# Nanobody substitutions at a helical site on a rubrerythrin-domain protein

A lone phenylalanine supplies the only aromatic ring in a helical site otherwise made of charged, polar and aliphatic residues. The site belongs to a rubrerythrin diiron-binding domain-containing protein from Eubacteriales, the target for this series of nanobody (VHH) variants. All structures were modeled, so every effect on binding is a prediction rather than a measurement.

Target sequence: MDMKHGISITTRDRLLRAFEDSMELVRDYQCYSSEIEDDKRVFDVFKEFAEDEGTHASKLLEILKEYDAK

Starting nanobody: QGQLVESGGGLVQPGGSLRLSCADAGDDIEYYAMAWYRQAPGKERELVARIGIVGGTTYADFVKGRFTISRDNAKSTLYLQMNSLKPEDTAMYYCARIVSSSSSGDEIPYWGQGTRVTVSA

Predicted complex (target, then binder):
Amino acid sequence: MDMKHGISITTRDRLLRAFEDSMELVRDYQCYSSEIEDDKRVFDVFKEFAEDEGTHASKLLEILKEYDAK
Amino acid sequence: QGQLVESGGGLVQPGGSLRLSCADAGDDIEYYAMAWYRQAPGKERELVARIGIVGGTTYADFVKGRFTISRDNAKSTLYLQMNSLKPEDTAMYYCARIVSSSSSGDEIPYWGQGTRVTVSA
């Protein structure tokens, strides 16, 4: 729990922020890879990282759903 | 939640085509890898095709280019285009949402009720 100015930042707040950040990275990697024509290795890395980061995002979303079901 | 509803199955002759659809009432398909599984009578459920969160696709060896998985995130719908159907493709076909276990890395499918595909002369 992170406390400042009398406002408590909850675990759900951290999960939500992490989920949103992960999805932003997924979209960035996907966008970057779609624009790369001059380096196949970098294209492949960004495609791979997009899927990896997508896995992180979906795991966080599953946990968020559990919090919202309580 | 995991309310996946498959449709588009039916009876078709060998060599024919079907397009299966899977609607997600939860409207969150875009956040998950998705897959189609099938189960023939007396057999275990098996992966047919998988599509990643950003569109990477994987197919079982028996597909041999005959099926195409796709997704329309705006409509929260997953598709399986099935061409050149064979009697061996007769099965219940299930749409699945895939969640990875962080501890083991295993992919855990959460699937719907299924739609029946029958391929016979």

Residues are numbered sequentially along each chain, not by an antibody scheme. Every substitution was in the nanobody, and each candidate was built from and compared with the baseline, the best design up to that point.

## 1. G56T and S100P

Combining G56T in CDR2 with S100P in CDR3 was predicted to stabilize the complex greatly. The starting nanobody could not be placed reliably on the target. Now Thr56 lay against target Glu51, hydrogen-bonding to it through both backbone and side chain, while Pro100 rested on target Thr55, Ser58 and Lys59.

Both new residues restrict backbone motion and may have helped organize their loops, though their contributions could not be separated. This candidate became the baseline.

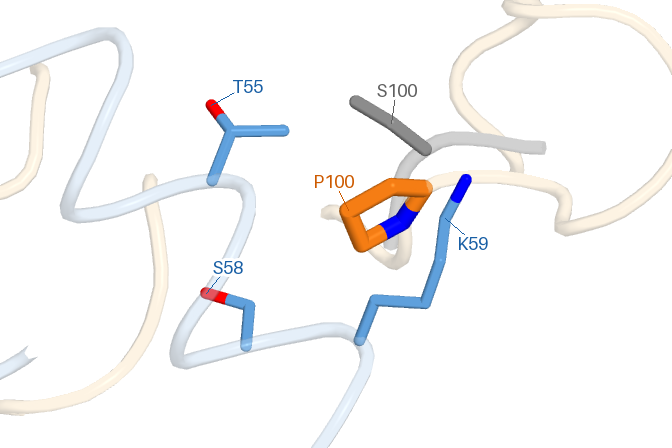
S100P is shown with the old side chain in gray, the new one in orange, and target Thr55, Ser58 and Lys59 in blue. Each close-up shows one of several predicted models, with close polar atoms joined by dashes; the text goes by what most predictions agree on, which may be fewer bonds.

## 2. Y32H and T56M

Y32H in CDR1, paired with T56M, was predicted to destabilize the complex severely. Tyr32 had packed against target Ser58, Leu61 and Glu62 and hydrogen-bonded to Glu62 and Lys65. The smaller histidine kept only the bond to Glu62.

Met56 reached target Lys47 but lacked the hydroxyl that had bonded to Glu51. CDR3 also lost contacts with target Thr55 and Lys59, and a new bond from binder Ser102 to target Glu66 evidently did not compensate.

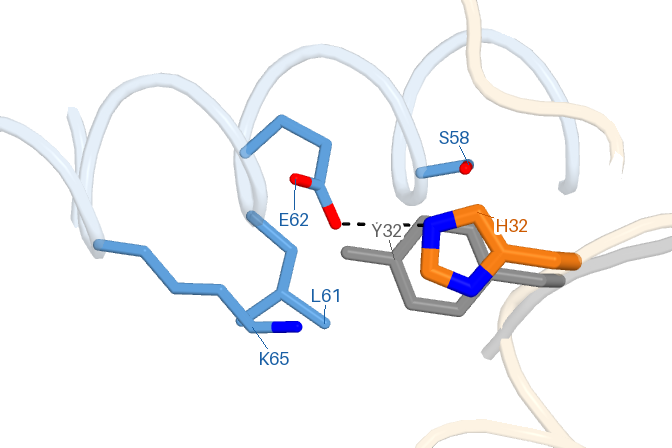
Y32H is shown beside target Ser58, Leu61, Glu62 and Lys65.

## 3. Y32D and G52K

A large destabilization was predicted for Y32D with the CDR2 substitution G52K. No dependable binding arrangement emerged, so there were no new contacts to interpret. Aspartate would remove the ring and bring negative charge near target Glu62, while lysine might crowd a spot where Gly52 had only grazed target Glu51.

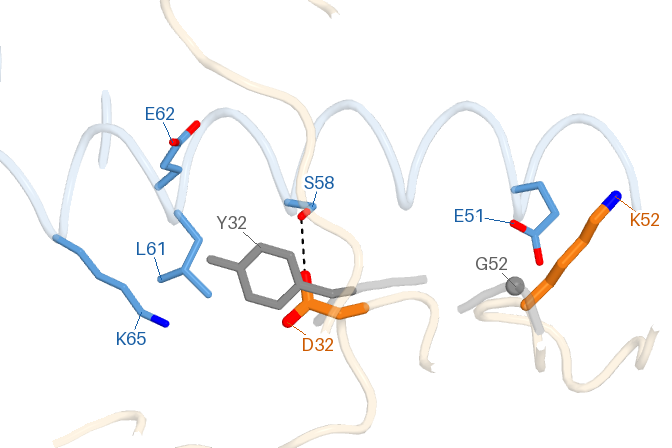
Y32D and G52K appear with target Glu51, Ser58, Leu61, Glu62 and Lys65.

## 4. Y32Q and S101D

The candidate carrying Y32Q and, in CDR3, S101D was predicted to destabilize the complex sharply. Its placement was again uncertain. Glutamine can hydrogen-bond but lacks tyrosine's broad packing face, which may have mattered. Whether Asp101 could preserve the serine's backbone bond to target Lys59 remained unknown.

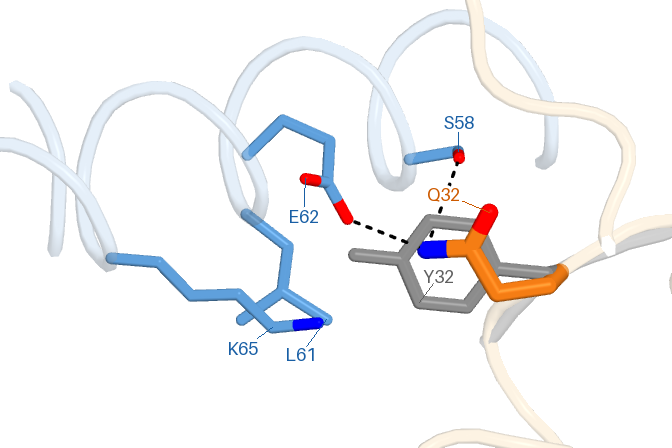
Target Ser58, Leu61, Glu62 and Lys65 are drawn around Y32Q.

## 5. G55S and S101G

Together, G55S in CDR2 and S101G were predicted to stabilize the complex. Before and after, binder position 55 made a backbone hydrogen bond to target Glu51, and position 101 did the same to target Lys59. The contacts therefore did not explain the gain, although moving glycines can alter the shapes that loops prefer. Both substitutions were carried forward.

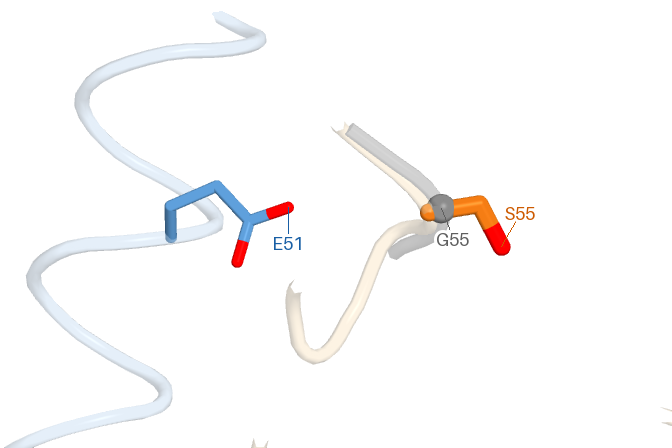
G55S is shown next to target Glu51.

## 6. Y31F and P100H

Y31F in CDR1, alongside P100H, was predicted to destabilize the complex. Phe31 preserved the tyrosine's packing against target Phe19, Met23 and Leu61, and its backbone bond to Ser58.

His100 still met target Thr55 and Lys59 but no longer touched Ser58. Binder Tyr32 also came away from that serine, and Gly101 lost its bond to target Lys59. This pattern suggested a cost for replacing the proline, without proving Y31F harmless.

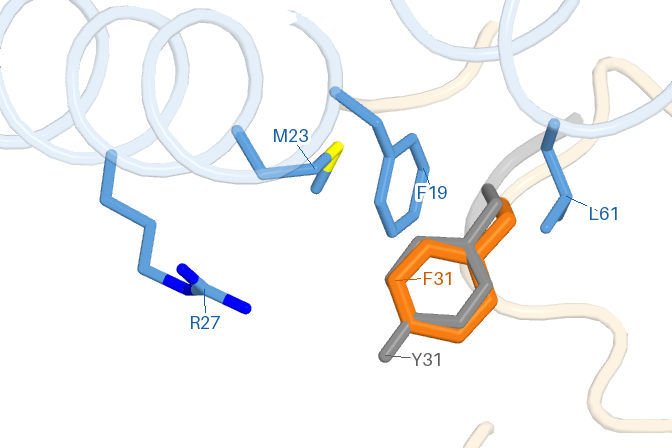
Y31F appears among target Phe19, Met23, Arg27 and Leu61.

## 7. Y31L and I53Y

With Y31L and the CDR2 substitution I53Y, the prediction was a much less stable complex. Leu31 retained target Met23 and Leu61 but gave up Phe19 and the backbone bond to Ser58.

Ile53 had rested on target Gly54 and made a backbone bond to Glu51. Tyrosine added packing on target Glu51, Thr55 and Ser58, with hydrogen bonds to Ser58 and the Gly54 backbone. More contact did not mean a better design: perhaps the missing ring at 31 outweighed it, or the bulk at 53 carried its own cost.

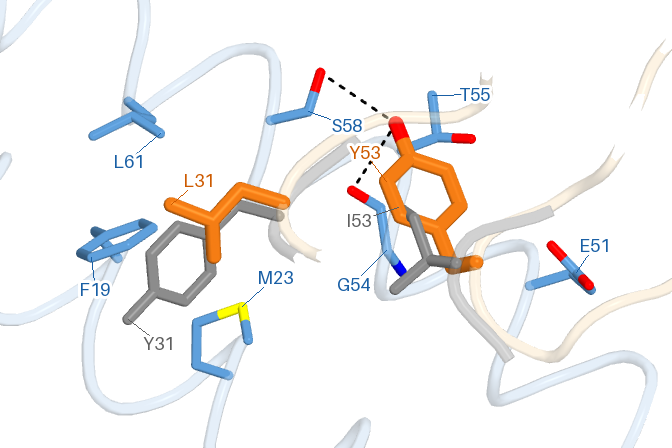
I53Y and Y31L are shown with target Phe19, Met23, Glu51, Gly54, Thr55, Ser58 and Leu61.

## 8. Y32F and S102G

Pairing Y32F with S102G in CDR3 was predicted to destabilize the complex. Phe32 still lay against target Ser58 and Leu61, but lost the packing on Glu62 and the hydrogen bonds to Glu62 and Lys65. Gly102 kept the serine's backbone bond to target Lys59. The missing tyrosine hydroxyl was thus the likelier cause, though extra CDR3 flexibility could have contributed.

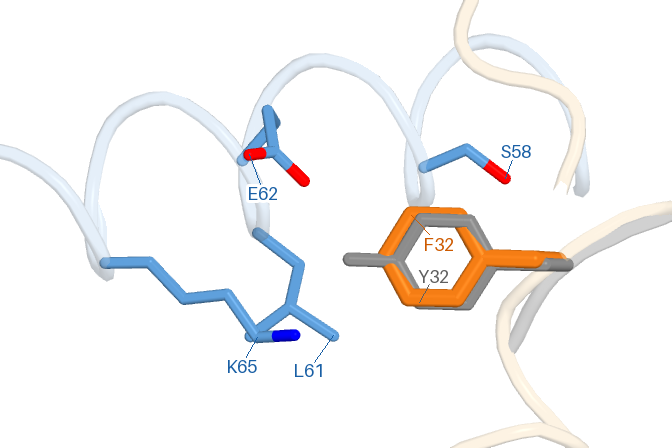
Y32F is drawn against target Ser58, Leu61, Glu62 and Lys65.

## 9. T56S and G101S

Predicted stability fell with T56S and G101S. Ser56 made the same kinds of contact with target Glu51 as threonine had. Ser101 only brushed target Lys59, losing the glycine's backbone bond, while binder Ser102 gained packing on target Ile63. Subtle changes in loop shape were plausible, but the contacts gave no clear explanation.

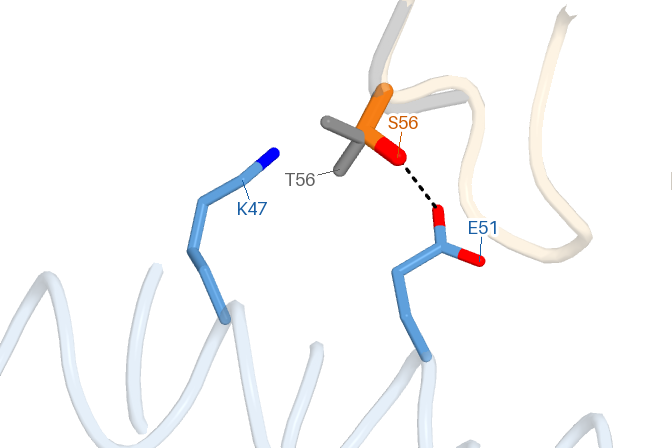
T56S is shown near target Lys47 and Glu51.

## 10. Y32L and V54I

Y32L, together with V54I in CDR2, was predicted to destabilize the complex greatly. The model did not settle on a credible orientation. Leucine offered neither the ring nor the hydroxyl of Tyr32. Val54 had sat against target Gln30, Ala50 and Glu51, and the larger isoleucine may have fitted poorly there.

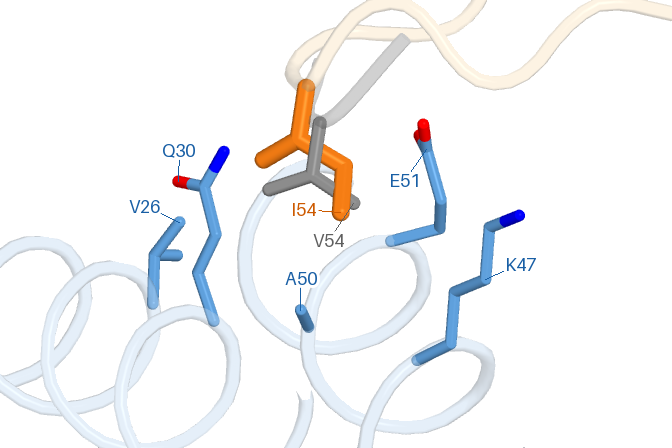
V54I appears with target Val26, Gln30, Lys47, Ala50 and Glu51.

## 11. I53V and P100S

The combination of I53V and P100S was predicted to destabilize the complex. Val53 reproduced the isoleucine's packing on target Gly54 and backbone bond to Glu51. Ser100, however, merely skimmed target Thr55 and Lys59, and binder Tyr31 lost its backbone bond to target Ser58. Losing the proline's close fit seemed the more probable cause.

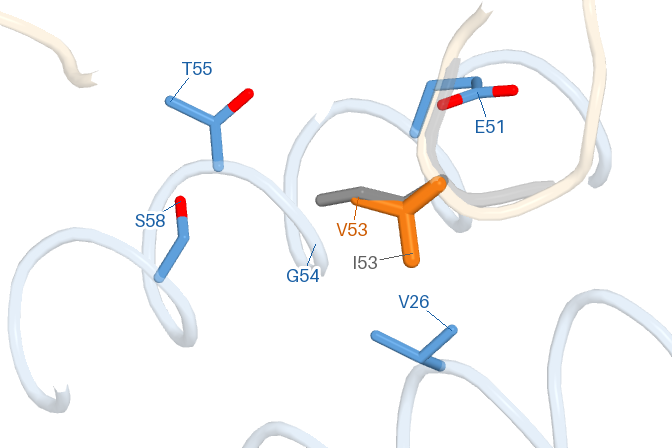
Target Val26, Glu51, Gly54, Thr55 and Ser58 are drawn around I53V.

## 12. I53V and V54A

The combination of I53V and V54A was predicted to stabilize the complex. Val53 now touched target Met23 as well as Gly54. Ala54 kept the contacts of the valine it replaced and added a backbone hydrogen bond to target Gln30, although binder Gly101 lost its bond to target Lys59.

Smaller side chains may have let the CDR2 backbone sit more snugly against the helices. Both substitutions entered the baseline.

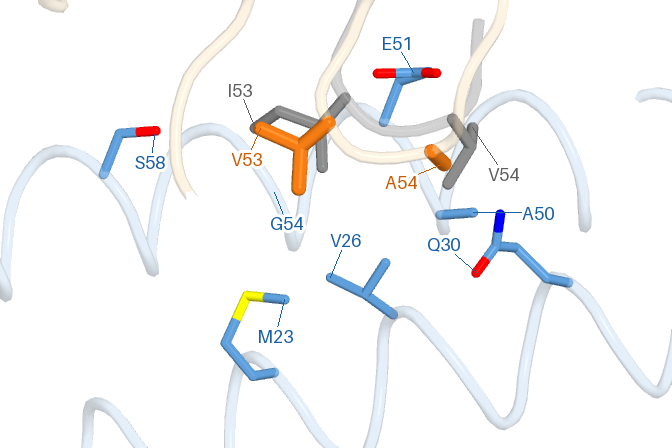
V54A and I53V are shown with target Met23, Val26, Gln30, Ala50, Glu51, Gly54 and Ser58.

## 13. Y32N and G52Y

Y32N plus G52Y brought a large predicted destabilization. Asn32 replaced the tyrosine's whole network with a hydrogen bond to target Ser58, and Tyr52 found no lasting partner. Binder Val53 and Ala54 lost their backbone bonds to target Glu51, and Ala54 stopped packing on target Gln30. Bulk at 52 may have displaced CDR2 just as CDR1 lost much of its hold.

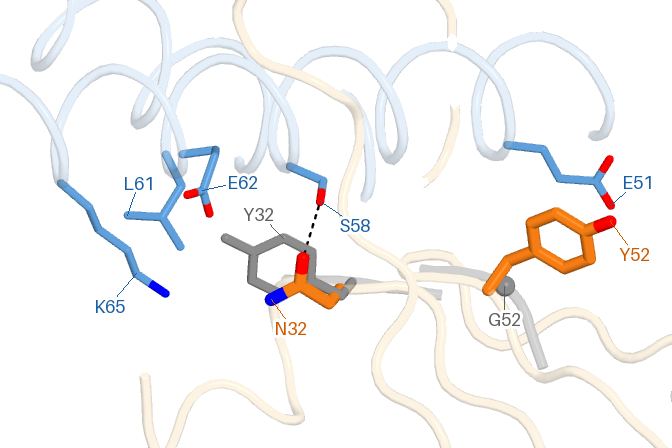
Y32N and G52Y appear beside target Glu51, Ser58, Leu61, Glu62 and Lys65.

## 14. Y31H and Y32K

The neighboring substitutions Y31H and Y32K were predicted to destabilize the complex severely. His31 maintained the contacts of Tyr31, whereas Lys32 lost those of Tyr32 and put a positive charge close to target Lys65. The salt bridge to that target lysine also passed from binder Asp28 to Asp27. Repulsion and lost contacts at 32 offered the simplest reading.

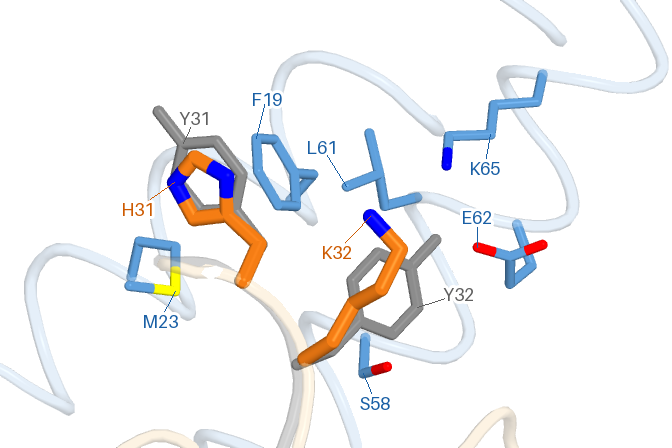
Y31H and Y32K are drawn with target Phe19, Met23, Ser58, Leu61, Glu62 and Lys65.

## 15. A54V and S102T

For A54V with S102T, the prediction was strong destabilization. Restoring Val54 was accompanied by loss of the backbone bond to target Gln30 and of binder Val53's packing on target Met23. Thr102, where serine had made only glancing contact, gained a backbone bond to target Lys59, as did binder Gly101. The decline despite these gains supported alanine at 54, although a penalty from Thr102 could not be excluded.

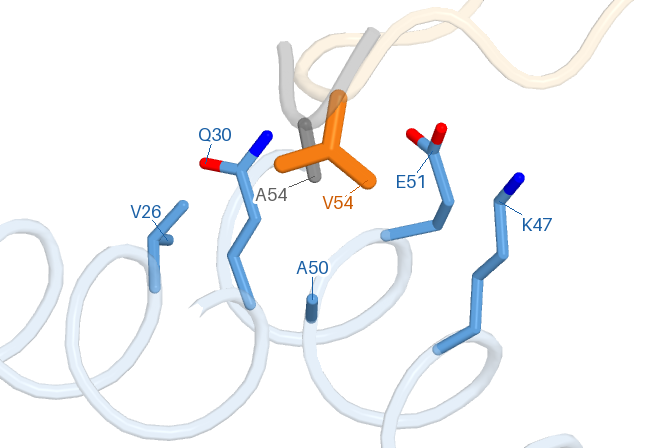
A54V is shown among target Val26, Gln30, Lys47, Ala50 and Glu51.

## 16. S55G and P100K

S55G and P100K were jointly predicted to destabilize the complex. Binder Gly55 retained the backbone bond to target Glu51. Lys100 packed only against target Thr55, leaving Ser58 and Lys59. A long, flexible chain probably covered this patch less well than the compact proline ring.

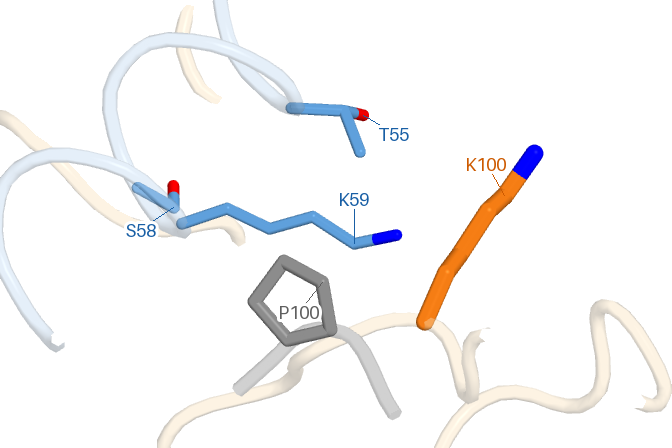
P100K appears alongside target Thr55, Ser58 and Lys59.

## 17. G52Y and G101L

Replacing glycines through G52Y and G101L was predicted to destabilize the complex greatly. Tyr52 packed against target Glu51, which glycine had scarcely reached, and Leu101 remained at the fringe of target Lys59. These contacts did not account for the result. One or both loops may have needed the space or backbone freedom that glycine provides.

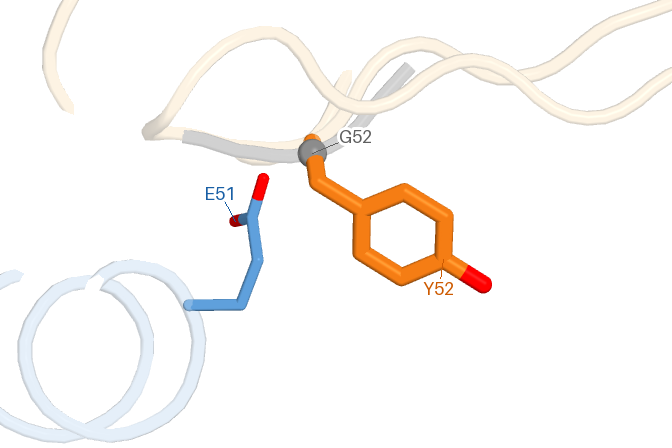
G52Y is drawn next to target Glu51.

## 18. D28N and P100M

A less stable complex was predicted for D28N in CDR1 with P100M. Neutral Asn28 lost the salt bridge to target Lys65, which binder Asp27 took over. Met100 kept only target Thr55 from the proline's contacts. Since the charge pairing had been replaced, the reduced packing at 100 may have mattered more.

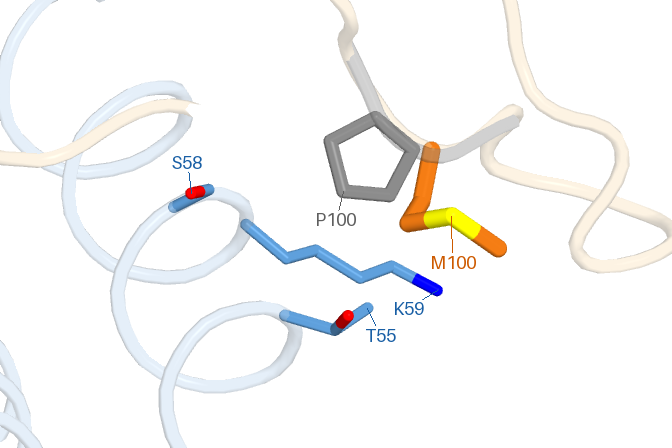
P100M is shown with target Thr55, Ser58 and Lys59.

## The best design and what the target favors

Candidate 12 was the best overall, carrying I53V, V54A, G55S, G56T, S100P and S101G. Its interface was modeled with confidence, and its complex was predicted to be far more stable than that of the starting nanobody.

Final nanobody: QGQLVESGGGLVQPGGSLRLSCADAGDDIEYYAMAWYRQAPGKERELVARIGVASTTTYADFVKGRFTISRDNAKSTLYLQMNSLKPEDTAMYYCARIVPGSSSGDEIPYWGQGTRVTVSA

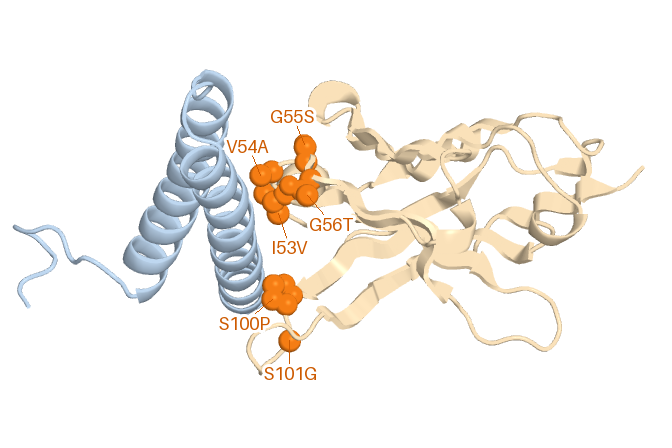
The whole final complex is shown with the target in pale blue, the binder in pale orange, and side chains that differ from the start as orange spheres.

Because substitutions came in pairs, the preferences at single positions remained inferences. In CDR1, the predictions favored an aromatic ring at 31 over target Phe19, Met23 and Leu61, and tyrosine at 32 to combine packing with hydrogen bonds to target Glu62 and Lys65. Acidic Asp28 and Glu30 formed salt bridges with target Lys65 and Arg27 respectively, though Glu30 was never varied.

In CDR2, they favored a compact run of Gly52, Val53, Ala54, Ser55 and Thr56, with the backbone from 53 to 56 and the threonine hydroxyl bonding to target Glu51. In CDR3, they favored proline at 100 against target Thr55, Ser58 and Lys59, followed by glycine. Binder Val99 packed on target Glu62, and binder Arg97 sat near the like-charged target Lys65, but neither was tested.

The predictions argued against replacing Tyr32 or Pro100, enlarging binder positions 52 to 54, and placing a positive charge at 32 beside target Lys65. They favored aromatic packing from CDR1, small side chains that let the CDR2 backbone hydrogen-bond to the target, and a rigid proline contact from CDR3.